The target was bacterial D,D-heptose 1,7-bisphosphate phosphatase.

Target sequence: MKERAVFLDRDGVINKVIFRDGHPASPRNLKEFVLNDGIRQAIRKLKDFGFRIIVVSNQPDVARGEITQGLLDLVTQRMRWEIPIDDVYICPHDDIHQCSCRKPKPGMLFKAAYQWEIDLSSSFLIGDTWKDIEAGKAAGCKTILLNAPYNQDVHCDFRVKLLAEAVDIIVTTPV

Starting minibinder sequence: RRRRRSDLSPEEAAEDARMLPILRKVLRKNLADQRYAEQVFEVVKDGTPEDAFDFLDEVLSNPGVDPEELLARVRARA

In silico complex, binder last:
Amino acid sequence: MKERAVFLDRDGVINKVIFRDGHPASPRNLKEFVLNDGIRQAIRKLKDFGFRIIVVSNQPDVARGEITQGLLDLVTQRMRWEIPIDDVYICPHDDIHQCSCRKPKPGMLFKAAYQWEIDLSSSFLIGDTWKDIEAGKAAGCKTILLNAPYNQDVHCDFRVKLLAEAVDIIVTTPV
Amino acid sequence: RRRRRSDLSPEEAAEDARMLPILRKVLRKNLADQRYAEQVFEVVKDGTPEDAFDFLDEVLSNPGVDPEELLARVRARA
């Protein structure tokens, strides 16, 4: 394996979360899909340093009937049109489905590593939930948590306030 | 932002070309009337990439309304 990657969660990292009933939730339409501040610059810089940019996202609203697969595809293509992502892996399942891909399981990271010949031990994951961190750890990635009110009790390798800080950690970390 | 397809870089044009079949599939999957879905897709092909997403969001919210009217609504809000 000879490629390095940055695995990105979508909601809370690439785009702003939506709050429903006081809980962080995914956008359910295009109007709710709003890029996080600094994401364009962060991804450009990581690509300039030679990282593959791979999105890994749990989207259980599909299984829950809150969003159709078609609308999820539309949101996904809008994201890929706006920022230079190399690939996207989405788990549409809920916990009851007992799939192998839903974070905190590392299945999506393993699939991407196989497809892109990624060295996971020299790769990073940026996420905003415990499920992201645990998926990254299980895959053997270095993990970075983007600080948020809903993740104060999450244990992680690095906790950052801004995406730019995550980029600085990644580009200054020896291979 | 609002660019014609002819103004796209080669890389952007390749991504746009990959996008169009996917958007057609989204329309066929989400609109019951397949002739209407194809009519909508023809409007997508003539528009800008930026218009496409806002236009399709409007279409999925108002199935069966004239696609040119929906595109005009989108452009009026821009």

Every structure and effect on binding here was computed from a model of the interface, not measured.

The first variant, L60D, ranked worse than the starting design, its parent. Leu60, on the binder's third helix, had rested against the target's Leu74, whereas the aspartate variant could not be placed on the target with confidence. A charged carboxylate was probably a poor partner for a nonpolar leucine side chain. Leu60 was kept.

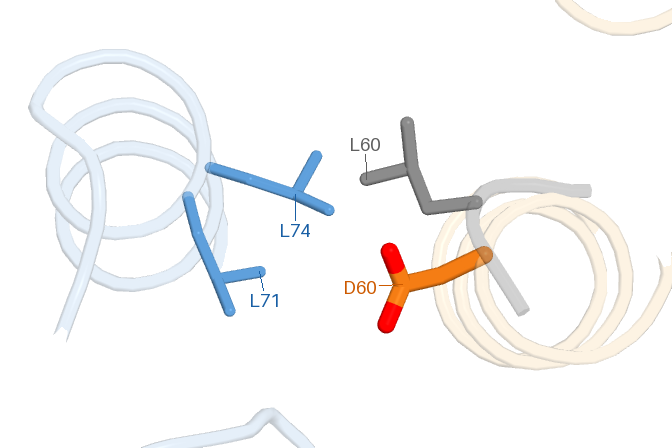
L60D is laid onto the parent's pose, with the old side chain in gray, the new one in orange and target residues Leu71 and Leu74 in blue. Each close-up shows one of several predicted models, with close polar atoms joined by dashes; the text counts only contacts that most of the models share.

L60W, at the same position, also ranked lower. Tryptophan is largely hydrophobic, yet no reliable binding pose emerged when it replaced the leucine touching target Leu74. Together with the aspartate result, this suggested that size and shape mattered here as well as nonpolar character.

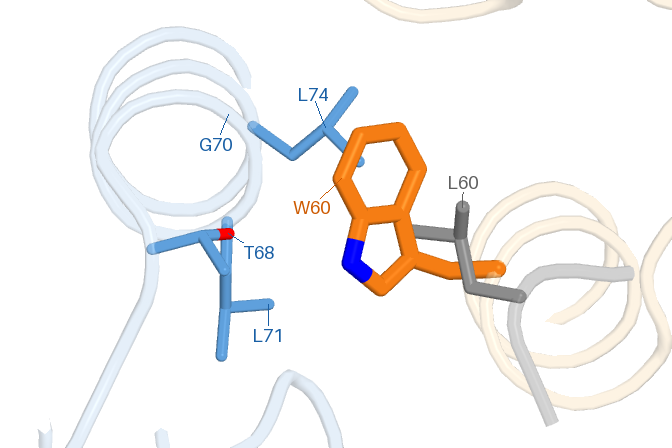
L60W is shown with target residues Thr68, Gly70, Leu71 and Leu74.

D57E, also on the third helix, was predicted to improve binding greatly. Asp57 had simply lain against the target's Leu30. Glu57 kept that contact and added a hydrogen bond to the Leu30 backbone. Because both side chains carry the same charge, the likely advantage was reach, with glutamate's extra methylene bringing the carboxylate within bonding distance. This variant became the parent.

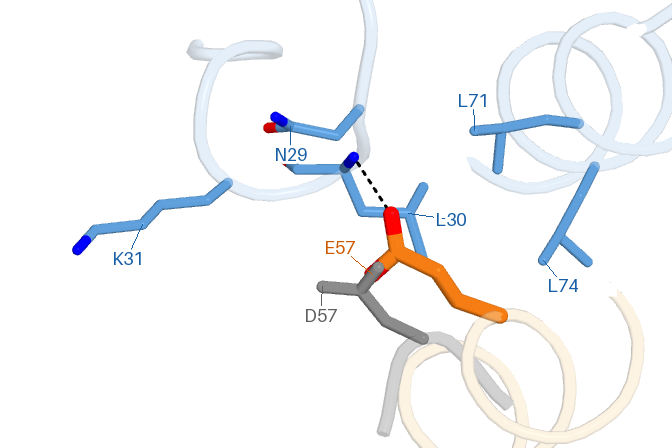
D57E appears beside target residues Asn29, Leu30, Lys31, Leu71 and Leu74.

N30H+P49M ranked far higher than that parent. On the binder's first helix, Asn30 had touched target Gly70 and hydrogen-bonded to its backbone and to Asp73. His30 gave up the backbone bond, kept the one to Asp73 and spread across Gln69, Gly70 and Asp73. On the third helix, Met49 contacted target Trp81, as proline had. That tryptophan also gained a hydrogen bond from binder Asp16 and a contact with binder Glu50. Fuller coverage of either patch could have explained the gain, and both mutations were carried forward.

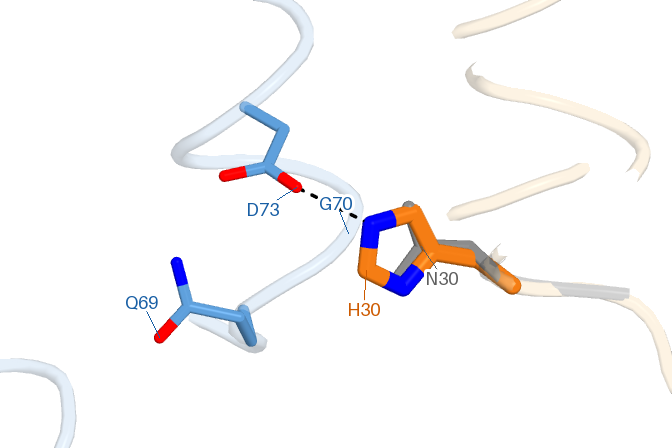
N30H is shown with target residues Gln69, Gly70 and Asp73.

D16S+E50D left the ranking essentially unchanged. On the first helix, Ser16 lost the aspartate's hydrogen bond and packing with target Trp81. On the third, Asp50 still touched Trp81 and added a salt bridge to target Arg78. The loss and the gain may have cancelled, or neither may have mattered much. The parent was retained.

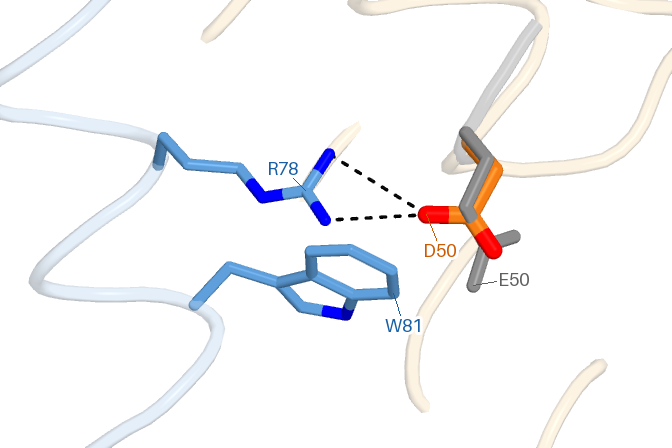
E50D appears with target residues Arg78 and Trp81.

L23K+L60F was expected to reduce affinity sharply. In the parent, Leu23 on the first helix only grazed target Leu74 and Gln77, while Leu60 sat against Leu74. The variant gave no trustworthy pose from which to read new contacts. Lysine may have brought charge into a nonpolar spot, and phenylalanine, like tryptophan, may have fitted position 60 poorly, but their effects could not be separated.

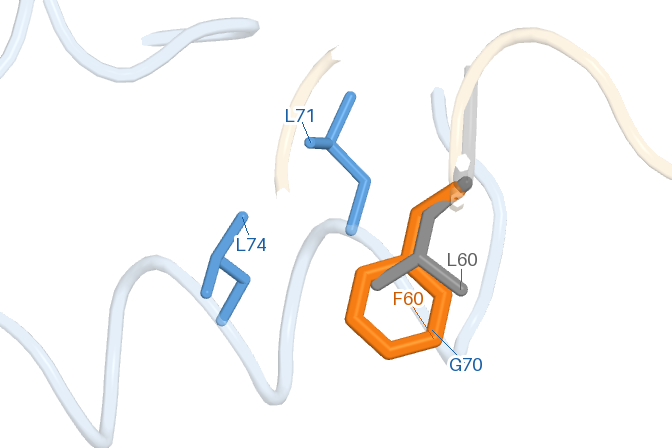
L60F is drawn alongside target residues Gly70, Leu71 and Leu74.

K29Y+F53Y ranked far below the parent. Lys29, on the first helix, had formed a salt bridge with target Asp73, and Phe53, on the third, had nestled among target Leu30, Leu74, Gln77, Arg78 and Trp81. With both tyrosines present, the binder's placement became uncertain. Removing the charge pair, adding a hydroxyl to a closely surrounded ring, or both could have been responsible.

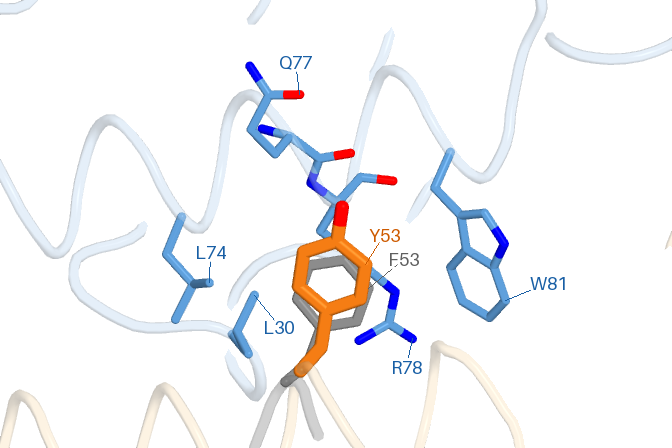
F53Y is shown among target residues Leu30, Leu74, Gln77, Arg78 and Trp81.

F53Q was predicted to impair binding severely. The ring's broad packing gave way to a hydrogen bond from Gln53 to the backbone of target Leu30, and the binder shifted. Its Met19 moved from target Trp81 to Leu30 and Leu74, and its Glu15 paired with target Arg78. Meanwhile, binder Asp16 lost its bond to Trp81, and binder His30 no longer packed against Asp73. The new contacts apparently could not replace a phenyl ring that had held the interface in register.

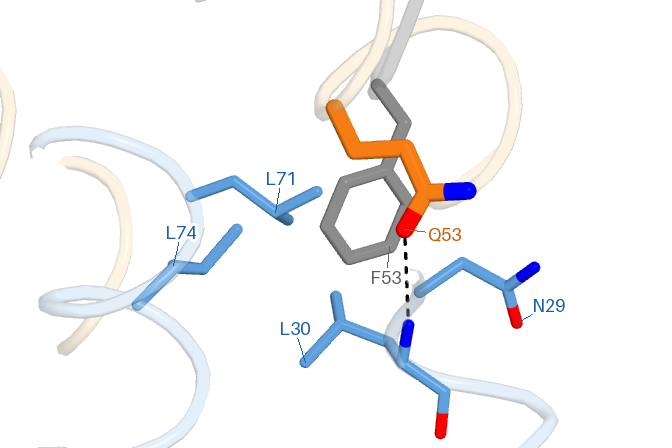
F53Q is shown near target residues Asn29, Leu30, Leu71 and Leu74, with the parent binder laid onto the new pose.

With L23Y+E57L, the design ranked much worse. The mutations replaced Leu23, which had lightly brushed target Leu74 and Gln77, and Glu57, which had bonded to the backbone of target Leu30. No dependable pose was found. A leucine side chain cannot make that hydrogen bond, which offered one explanation, although the bulkier tyrosine could also have contributed.

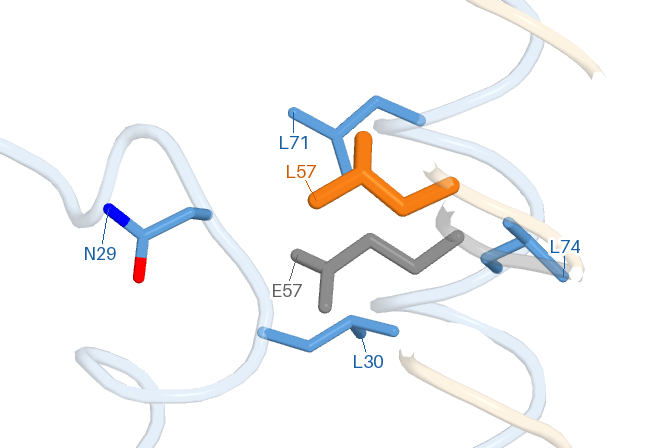
E57L appears with target residues Asn29, Leu30, Leu71 and Leu74.

R4D+H30N ranked about level with the parent and was not adopted. Position 4, in a binder loop, had no lasting contact with the target in either form. Restoring Asn30 traded histidine's wider packing for the earlier bond to the target's Gly70 backbone, while the bond to Asp73 persisted. Elsewhere, binder Arg3 met target Trp81, binder Val26 met Asp73, and binder Glu50 formed a salt bridge with Arg78. The result hinted that Met49 had mattered more than His30 in their joint gain, though the accompanying R4D left this uncertain.

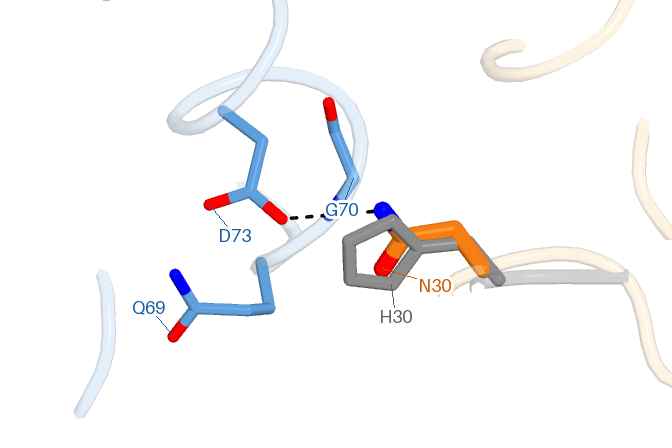
H30N is drawn beside target residues Gln69, Gly70 and Asp73.

On its own, F53Y was expected to reduce affinity greatly. Tyr53 touched the same target residues as phenylalanine and even added hydrogen bonds to the backbone of Gln77 and Arg78, while binder Glu50 lost contact with target Trp81. Burying a hydroxyl means stripping away its water and making room for it, and those costs may have exceeded the value of the new bonds. This mutation was thus sufficient for a large drop, leaving the effect of the earlier K29Y unknown.

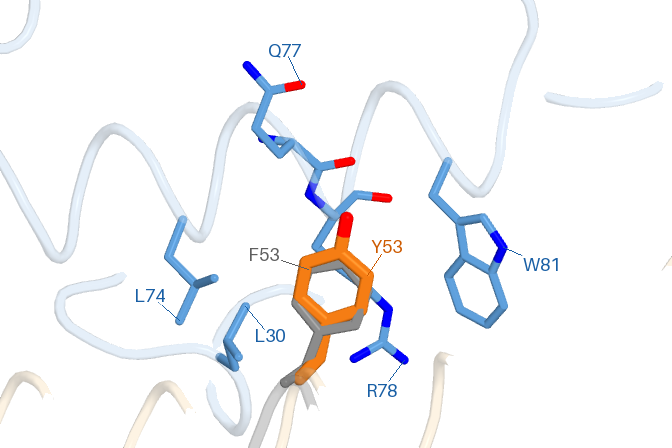
F53Y appears with target residues Leu30, Leu74, Gln77, Arg78 and Trp81.

R35D+V43I ranked better and became the new parent. Both positions lay on the binder's second helix, and neither made a persistent contact with the target before or after, so the contacts did not explain the gain. A change in overall charge or in the binder's internal packing was possible, but neither mutation could be credited separately.

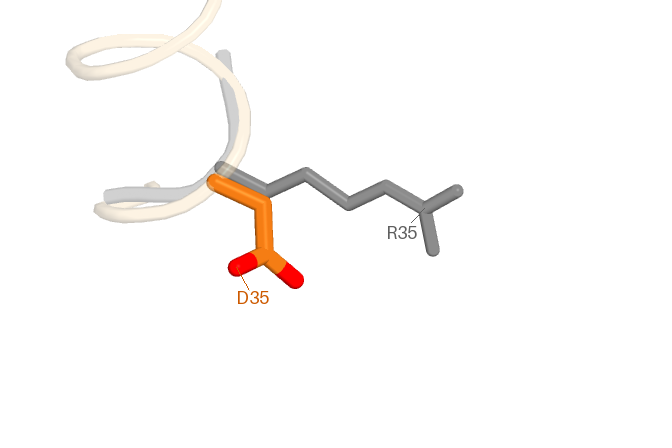
R35D is shown with no target residue close enough to be drawn.

E50V+F53Y ranked far lower than this new parent. Val50 touched target Trp81, as glutamate had. Tyr53 preserved the ring's contacts with target Leu74, Gln77, Arg78 and Trp81 and added a hydrogen bond to the Gln77 backbone. Given its effect alone, tyrosine was the likelier cause, and keeping position 50 in contact with Trp81 did not rescue it.

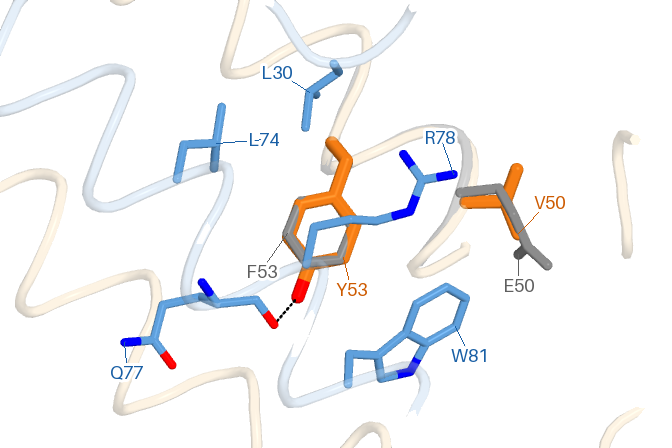
E50V+F53Y is shown with target residues Leu30, Leu74, Gln77, Arg78 and Trp81.

L23R+L56E was predicted to impair binding markedly. Where Leu23 had only skimmed the target, Arg23 lay against Gln77 and made a backbone hydrogen bond with it. On the third helix, Glu56 remained against target Leu74, as leucine had been. Binder Val26 gained contact with Gln77, and binder Glu50 lost Trp81. A carboxylate pressed against nonpolar Leu74 was a plausible penalty. However, every variant that replaced Leu23 had ranked far worse, always with a second mutation, so arginine could have shared the blame.

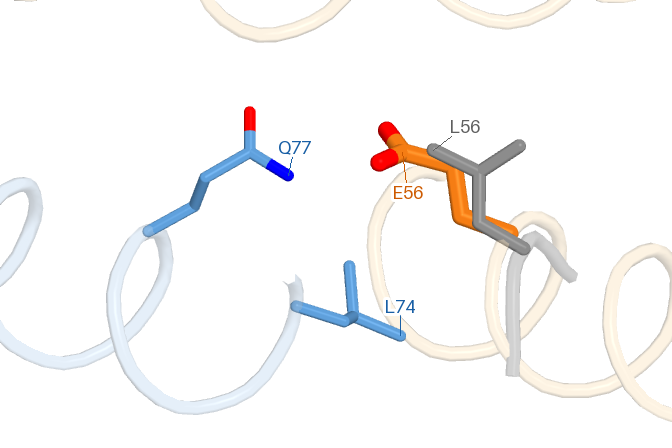
L56E is drawn next to target residues Leu74 and Gln77.

E57L alone ranked much lower than the parent. Leu57 touched target Leu30, Leu71 and Leu74 but lacked glutamate's hydrogen bond to the Leu30 backbone. Neighbouring contacts changed too: binder Leu60 reached target Gly70, while binder Phe53 lost Leu74 and binder Glu50 lost Trp81. Extra hydrophobic contact seemed a poor exchange for a well-placed polar bond, consistent with the lower rank of the original aspartate, which had also lacked it.

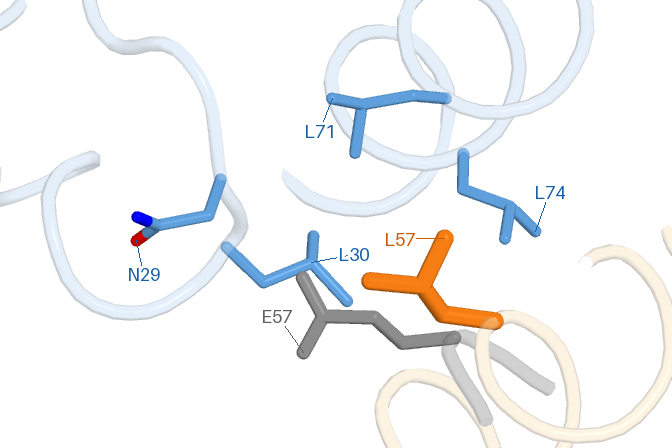
E57L is shown among target residues Asn29, Leu30, Leu71 and Leu74.

The best design overall carried N30H+R35D+V43I+P49M+D57E. It ranked far higher than the starting design, and its interface was predicted with confidence.

Final sequence: RRRRRSDLSPEEAAEDARMLPILRKVLRKHLADQDYAEQVFEIVKDGTMEDAFDFLEEVLSNPGVDPEELLARVRARA

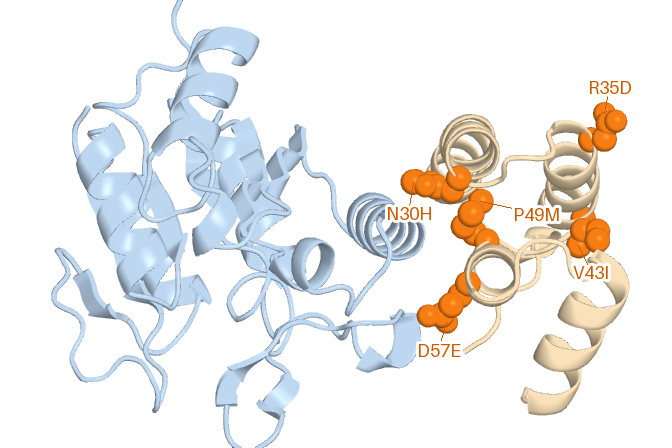
The whole final complex is shown with the target in pale blue, the binder in pale orange and the side chains that differ from the start as orange spheres.

The predictions favored a binder whose first and third helices covered the target's nonpolar Leu30, Leu74 and Trp81, supported by specific polar contacts. The clearest preferences were phenylalanine at binder position 53, set among target Leu74, Gln77, Arg78 and Trp81, and glutamate at 57, long enough to bond to the Leu30 backbone. Leucine was favored against target Leu74 at position 60 and, less certainly, at 56.

Around this core, the best design placed Met19, Met49 and Glu50 against target Trp81, with Asp16 supplying a hydrogen bond. Its Met19 and Ile22 covered target Gln77, while its Lys29 and His30 engaged target Asp73. Binder positions 16, 30 and 50 appeared more forgiving, accepting other polar residues in paired mutations. Asp35 and Ile43 were favored as a pair away from the interface.

The changes to avoid, according to the predictions, were tyrosine or glutamine at 53, aspartate or leucine at 57, and an acidic or bulky aromatic residue at 60. Replacing Leu23 or putting a charge at 56 was also suspect, on paired evidence only. Added hydrogen bonds or hydrophobic contacts were not favored when they came at the expense of Phe53 or Glu57.